The target is a flagellar motor switch protein FliG C-terminal domain-containing protein from the Bacteroidota/Chlorobiota group.

Target sequence: MSSEGTERTAVVLSAIDKVSIAFDLKEEDASLSTDTLLTLMREALVQRIVALLNTNPERLMAILYRIDVSEEQVNEIFSTAMPPDVPDLLADLIIERQLRKAETRRYYKS

Starting minibinder sequence: NSEEEEKKRNKAIIKMLKDFVEKAAKPGVKGGKLAIKMVRFLIAFKSKEVQEEVEKFLKKVEKELAELE

Predicted structure:
């Protein structure tokens, strides 16, 4: 495995871990590929966001501030997106933010 | 009956959303404007009764927040 493949795997796994802890997502089988783990985590995140929107929007807002997602981008999603798209758009924003944070951390270490 | 259960569900939803906004809109608490936007999004999926009741409350809160700025 090339060093770039190992670094991407570590970045993806770090982002999965951060998102899963923040949103209390179910632990997946560690033997699965990183792409599969990311897909499963995204599916769980979308469902968790839907659940939080319906039952505890205050907690969703608190998590978004805690994980330092752009308030401007969150506001834009809620203001402009078609309602059925909002949970998917939030999930993608969250994942993108955590991947970038994990990439920055790896950059300074390498 | 099912009509009574829906009215109870609507009342509970209204209370939950108003409580969320009230907590977020207090002086010194961040996120009041975001909370209002989230709630406007959420009521779009709810009955007209919920939409009308919550929107009336949101307009009151927005006016109060504007006065703090």
């Amino acid at each position: 495995m090339s060093s770039e493949g190992t670094e991407r795997t570590a970045v993806v796994l770090s982002a999965i871990d951060k998102v899963s802890i923040a949103f209390d997502l179910k632990e997946e089988d560690a033997s699965l590929s990183t792409d599969t783990l990311l897909t499963l985590m995204r599916e769980a995140l979308v469902q968790r966001i839907v659940a939080l929107l319906n039952t505890n929007p205050e907690r969703l807002m608190a998590i978004l501030y805690r994980i330092d997602v752009s308030e401007e981008q969150v506001n834009e999603i809620f203001s402009t997106a078609m309602p059925p798209d909002v949970p998917d758009l939030l999930a993608d924003l969250i994942i993108e933010r955590q991947l970038r944070k994990a990439e920055t951390r790896r950059y300074y270490k390498s | 009956n099912s009509e009574e259960e829906e009215k109870k569900r609507n009342k509970a939803i209204i209370k939950m959303l108003k409580d969320f906004v009230e907590k977020a809109a207090k002086p010194g608490v961040k996120g009041g404007k975001l909370a209002i936007k989230m709630v406007r999004f959420l009521i779009a999926f709810k009955s007209k009764e919920v939409q009308e009741e919550v929107e009336k409350f949101l307009k009151k809160v927005e006016k109060e927040l504007a006065e703090l700025e």

All structures and binding effects here are computed rather than measured, and could be mistaken.

## Step 1

Are the paired binder mutations p.Phe20Leu and p.Leu42His a help, a hindrance, or neither for binding the target?

Prediction: A major hindrance. In the starting binder, Phe20 on the first helix rests against target Pro57, Glu58 and Met61, while Leu42 on the second meets target Leu53 and Pro57. The variant cannot be placed reliably on the target. Losing an aromatic ring or putting polar histidine against a hydrophobic patch could each be responsible. The starting design remains the template, the best design so far, on which each new variant is built.

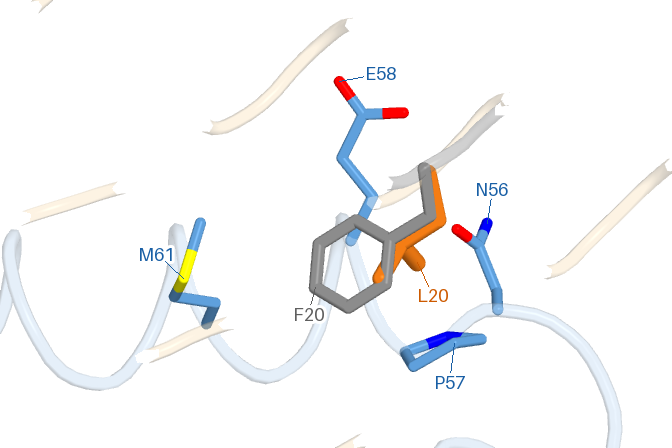
Binder p.Phe20Leu overlaid on the earlier design's pose, with the old side chain gray, the new one orange, and target Asn56, Pro57, Glu58 and Met61 blue. Dashes in these pictures mark polar contacts in a single prediction; the discussion ignores those that don't recur across predictions.

## Step 2

After p.Leu34Phe, does the binder bind the target more or less avidly?

Prediction: Far less avidly, it seems. Leu34, on the binder's second helix, nestles among target Met61, Val74, Asn75 and Phe78. With phenylalanine, no dependable binding arrangement emerges. Both side chains are hydrophobic, so the ring's size or shape is the likely problem. The template keeps leucine.

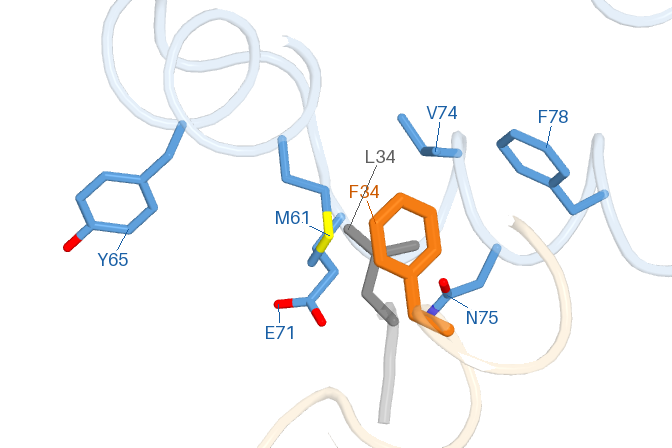
Binder p.Leu34Phe with target Met61, Tyr65, Glu71, Val74, Asn75 and Phe78.

## Step 3

Should a variant carrying p.Pro27Lys and p.Gly31Arg bind worse than the template?

Prediction: No, it should bind better. Gly31, on the binder's second helix, only grazes target Met61 and Tyr65, whereas Arg31 lies against Tyr65. Position 27, on the first helix, makes no lasting contact before or after. Binder Lys30 and Met38 lose their respective contacts with target Tyr65 and Leu60. Proline and glycine both tend to destabilize helices, so either replacement may help, but their effects cannot be separated. Both enter the template.

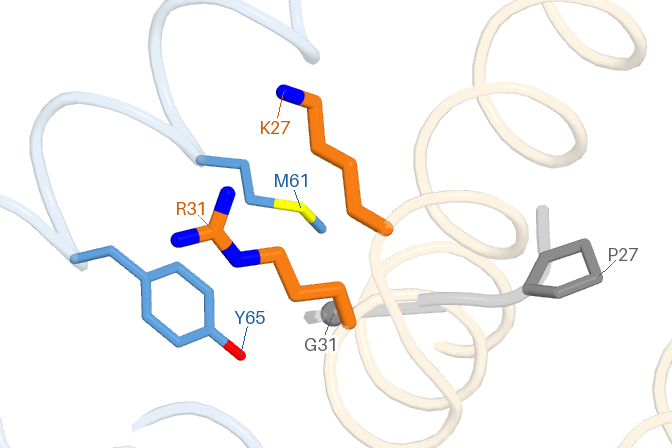
Binder p.Gly31Arg and p.Pro27Lys with target Met61 and Tyr65.

## Step 4

With p.Lys23Arg, does the binder become less sticky toward the target?

Prediction: No, it is expected to become stickier. Lys23, on the binder's first helix, already forms a salt bridge with target Glu58. Arginine preserves that charge pairing and also packs against the glutamate, and this added contact may explain the gain. Arg23 is carried forward.

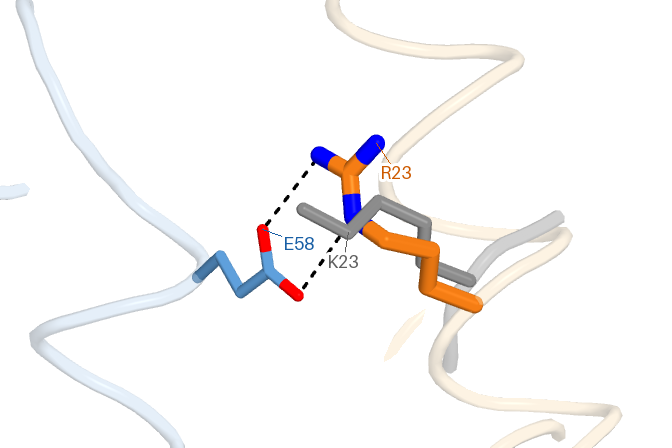
Binder p.Lys23Arg with target Glu58.

## Step 5

What effect does p.Leu42Ile have on affinity for the target?

Prediction: Computed affinity increases. At this second-helix position, both side chains touch target Leu53 and Pro57. Elsewhere, binder Lys37 switches from packing against target Asn75 to hydrogen bonding with it. Isoleucine branches closer to the backbone and may fit the hydrophobic patch better, though the contacts do not settle the cause. Ile42 joins the template.

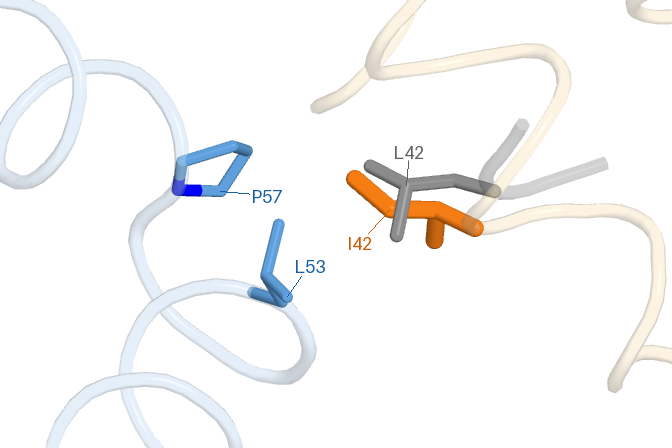
Binder p.Leu42Ile with target Leu53 and Pro57.

## Step 6

What is your verdict on p.Leu17Phe: a help, a hindrance, or neither?

Prediction: A hindrance. Position 17, on the binder's first helix, only brushes target Pro57 with either side chain, so the contacts do not explain the loss. The larger ring might disturb the binder's own packing. Leu17 stays.

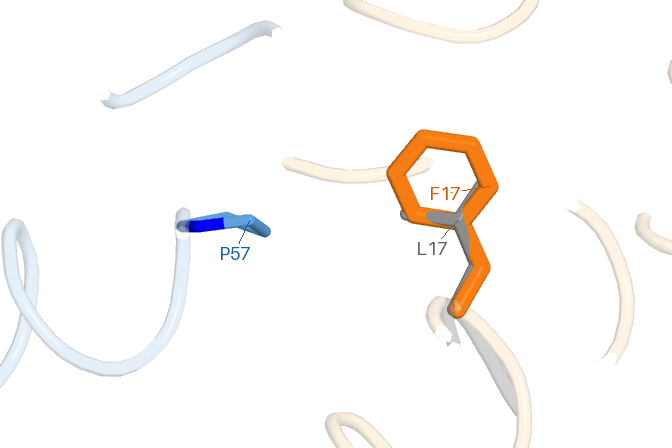
Binder p.Leu17Phe with target Pro57.

## Step 7

Does p.Phe41Val make the binder hold the target more or less avidly?

Prediction: More avidly, as modelled. Phe41, on the binder's second helix, contacts target Leu53, Phe78, Pro83 and Val86. Valine gives up Leu53 but retains the others, while binder Ala44 now reaches target Pro83 and binder Phe45 reaches target Pro84. A smaller hydrophobic side chain may let this end of the helix settle closer. Val41 becomes part of the template.

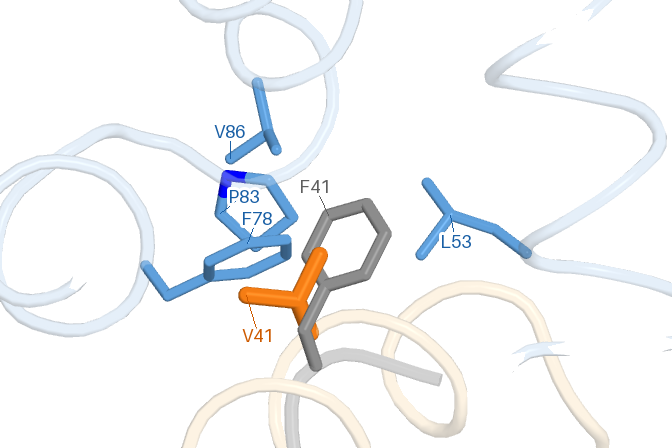
Binder p.Phe41Val with target Leu53, Phe78, Pro83 and Val86.

## Step 8

Would you expect the p.Leu34Trp variant to bind worse than the template?

Prediction: Yes, far worse. Binder Leu34 now sits against target Met61, Tyr65, Val74 and Asn75. Tryptophan adds target Leu64 and replaces the Asn75 packing with a hydrogen bond, while binder Lys37 shifts its own hydrogen bond from target Asn75 to Ser79. New contacts need not mean a better fit: as with phenylalanine, an aromatic ring seems too bulky here. The mutation is dropped.

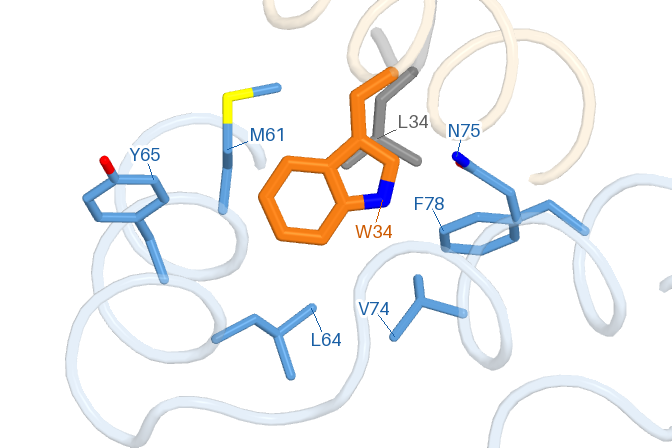
Binder p.Leu34Trp with target Met61, Leu64, Tyr65, Val74, Asn75 and Phe78.

## Step 9

Do p.Met16Arg and p.Lys37Pro together make the binder less sticky?

Prediction: Yes, less sticky. On the binder's first helix, Met16 lies against target Pro57, whereas Arg16 merely skims target Asn54. On the second, Pro37 retains contact with target Phe78 and adds Ser79, but loses the hydrogen bond to Asn75. Binder Lys27 gains a salt bridge to target Glu58. The lost contacts or a proline-distorted helix could account for the decline, and neither mutation is kept.

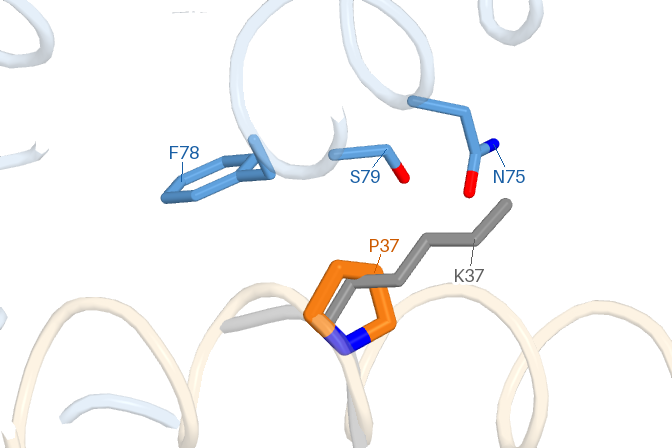
Binder p.Lys37Pro with target Asn75, Phe78 and Ser79.

## Step 10

How does p.Val41Asp affect affinity?

Prediction: Modelled affinity falls sharply. Binder Val41 covers target Phe78, Pro83 and Val86. Aspartate loses Val86 and puts a negative charge against the remaining nonpolar residues, where shedding water is probably costly. A new hydrogen bond from binder Lys37 to target Ser79 does not make up for it. The template retains Val41.

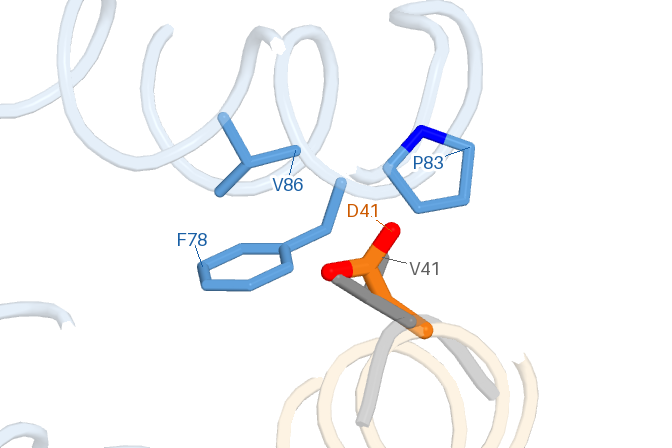
Binder p.Val41Asp with target Phe78, Pro83 and Val86.

## Step 11

Is p.Lys27Arg a help, a hindrance, or neither for binding?

Prediction: Neither, really. Binder Lys27 hardly reaches target Glu58, and arginine finds no stable partner on the target. Exchanging positive side chains at the edge of the interface appears to matter little. Lys27 stays.

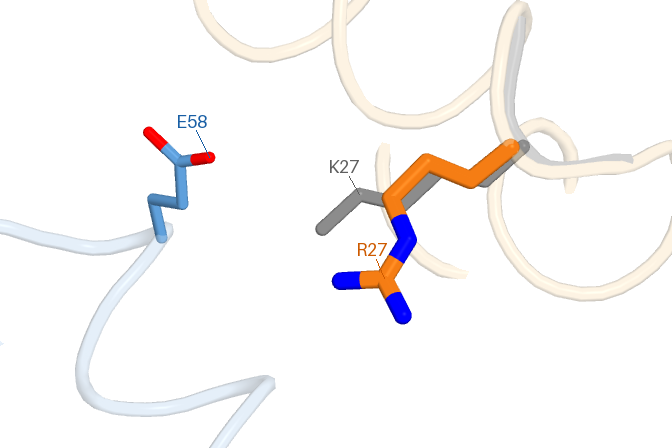
Binder p.Lys27Arg with target Glu58.

## Step 12

After p.Lys37Pro and p.Lys46Glu, is the target bound more or less avidly?

Prediction: Less avidly, it seems. Binder Pro37 again touches target Phe78 and Ser79 and forfeits the Asn75 hydrogen bond. Lys46, in a binder loop, donates a hydrogen bond to target Asn54, whereas glutamate makes no persistent contact. The salt bridge from binder Lys27 to target Glu58 reappears. The proline shared with step 9 is suspect, but neither step tests it alone. The template is unchanged.

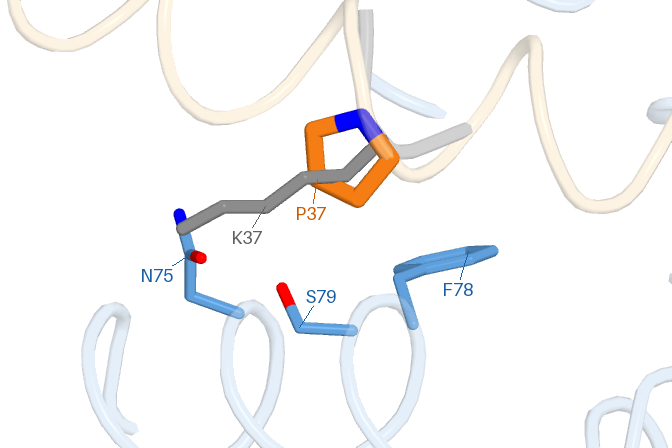
Binder p.Lys37Pro with target Asn75, Phe78 and Ser79.

## Step 13

Should the p.Phe20Val variant bind worse than the template?

Prediction: Yes, worse. The ring of binder Phe20 spans target Pro57, Glu58 and Met61, but valine reaches only Glu58. The second helix picks up contacts with target Leu53, Met61 and Phe78 and loses Leu60. Valine is probably too short to replace the ring's hydrophobic coverage. Phe20 is retained.

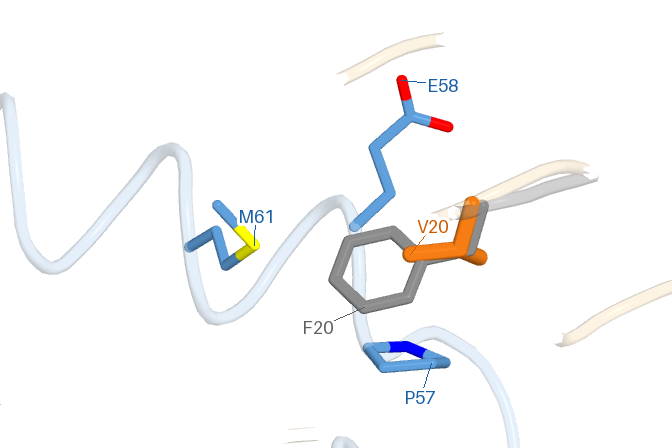
Binder p.Phe20Val with target Pro57, Glu58 and Met61.

## Step 14

Is the binder less sticky toward the target with p.Arg31Val?

Prediction: No, about equally sticky. Binder Arg31 leans on target Tyr65, while valine leans on Met61 instead. Binder Lys27 gains its salt bridge to target Glu58, and binder Leu34 loses touch with target Val74. These exchanges may roughly cancel. The template keeps Arg31.

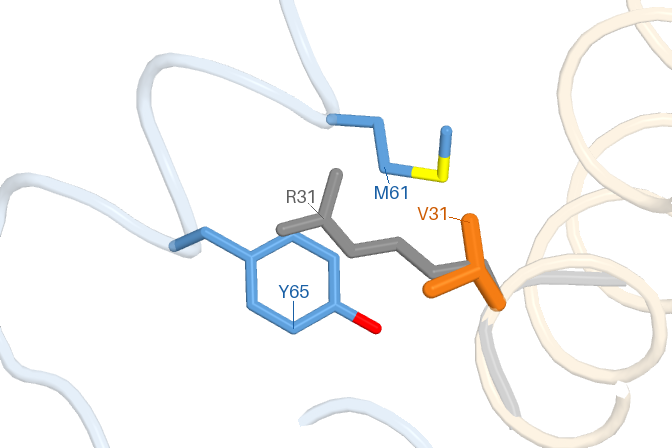
Binder p.Arg31Val with target Met61 and Tyr65.

## Step 15

What happens to affinity with p.Ala35Ile?

Prediction: Computed affinity decreases greatly. Ala35, on the binder's second helix, scarcely meets target Met61. Isoleucine presses against it, but binder Phe20, Arg23 and Arg31 lose their packing against target Met61, Glu58 and Tyr65, respectively. The extra bulk seems to act as a wedge, despite new contacts elsewhere with target Glu71 and Ser79. Ala35 stays.

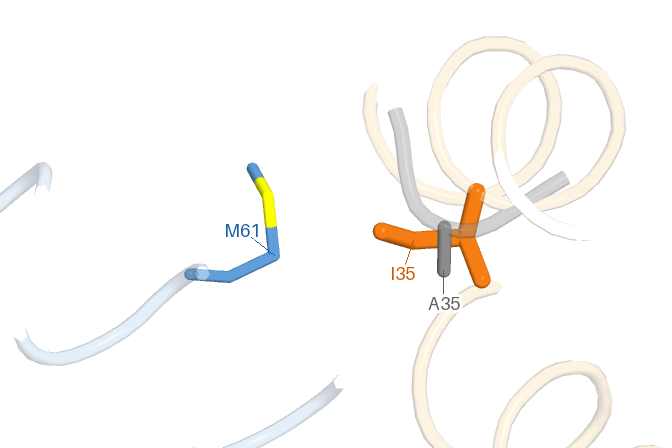
Binder p.Ala35Ile with target Met61.

## Step 16

Would you call p.Arg23Leu a help, a hindrance, or neither?

Prediction: Neither, really. Binder Leu23 still rests against target Glu58 but cannot form arginine's salt bridge. Together with step 4, this suggests that packing matters more than charge pairing at this position. Arg23 remains in the template.

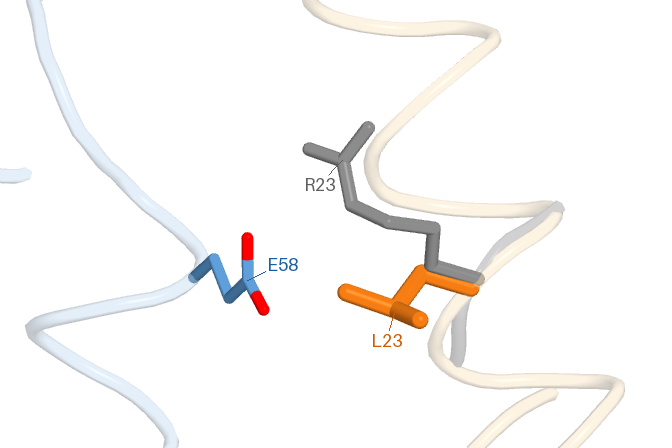
Binder p.Arg23Leu with target Glu58.

## Step 17

With p.Arg31Ile, does the binder bind more or less avidly?

Prediction: Apparently neither; modelled binding looks unchanged. Like valine, binder Ile31 trades target Tyr65 for Met61, and binder Lys27 pairs with target Glu58. Either arrangement seems to serve about equally well. The mutation is not carried forward.

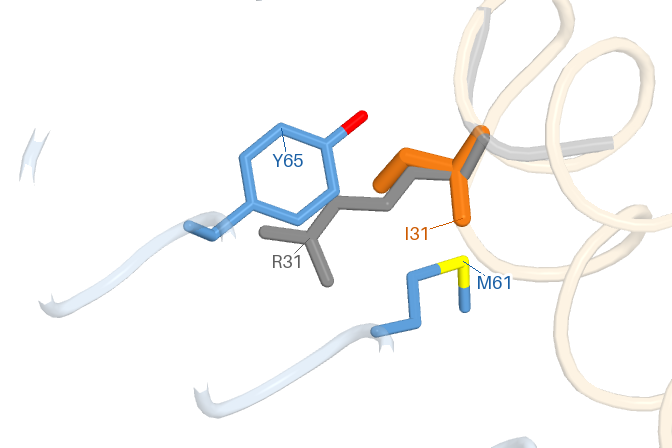
Binder p.Arg31Ile with target Met61 and Tyr65.

## Step 18

Should combining p.Arg31Met and p.Ala44Ile give worse binding than the template?

Prediction: No, about the same. Binder Met31 touches target Met61 as well as Tyr65, and Ile44, late in the second helix, meets target Pro83 just as alanine does. Binder Met16 also gains contact with target Thr55, and binder Lys27 bridges to target Glu58. The added contacts bring no evident benefit, although opposing effects of the two mutations cannot be excluded. Neither is adopted.

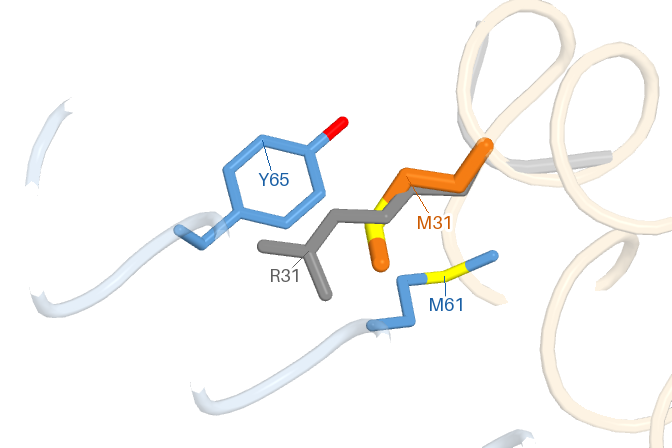
Binder p.Arg31Met with target Met61 and Tyr65.

## What the predictions favor

The best design overall is the template from step 7, carrying p.Lys23Arg, p.Pro27Lys, p.Gly31Arg, p.Phe41Val and p.Leu42Ile. It is predicted to bind far better than the starting design.

Final sequence: NSEEEEKKRNKAIIKMLKDFVERAAKKGVKRGKLAIKMVRVIIAFKSKEVQEEVEKFLKKVEKELAELE

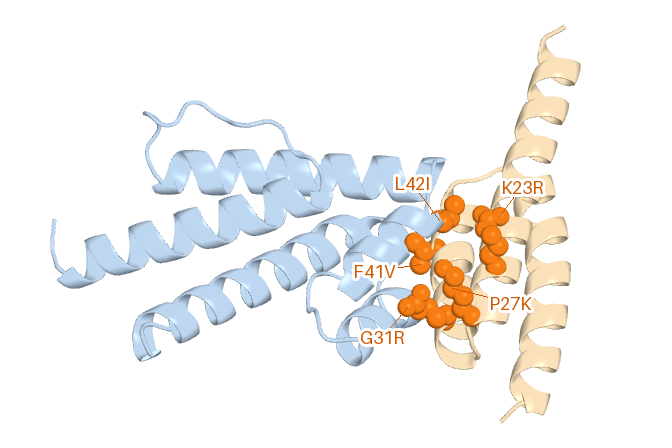
The whole final complex, with the target pale blue, the binder pale orange, and side chains that differ from the start as orange spheres.

The predictions favor a binder whose two helices cover the target's largely hydrophobic helical surface with side chains of well-matched size. Around target Pro57 and Met61, the interface rests on binder Met16, Phe20, Leu34, Met38 and Ile42. Position 20 does better with an aromatic ring than with valine, 34 with leucine than with a ring, and 42 with isoleucine than with leucine. Position 41 suits a compact hydrophobic residue facing target Phe78, Pro83 and Val86, with binder Ala44 and Phe45 extending that patch.

Binder Lys37 and Lys46 supply hydrogen bonds to target Asn75 and Asn54 and look worth keeping, though neither is tested alone. Other binder positions are more tolerant: 23 accepts arginine or leucine, 27 lysine or arginine, and 31 arginine or a medium-sized hydrophobic residue.

The predictions argue against phenylalanine at binder position 17, a small side chain at 20, aromatic bulk at 34, a bulky replacement for alanine at 35, a negative charge at 41 and, less certainly, proline within the helix at 37.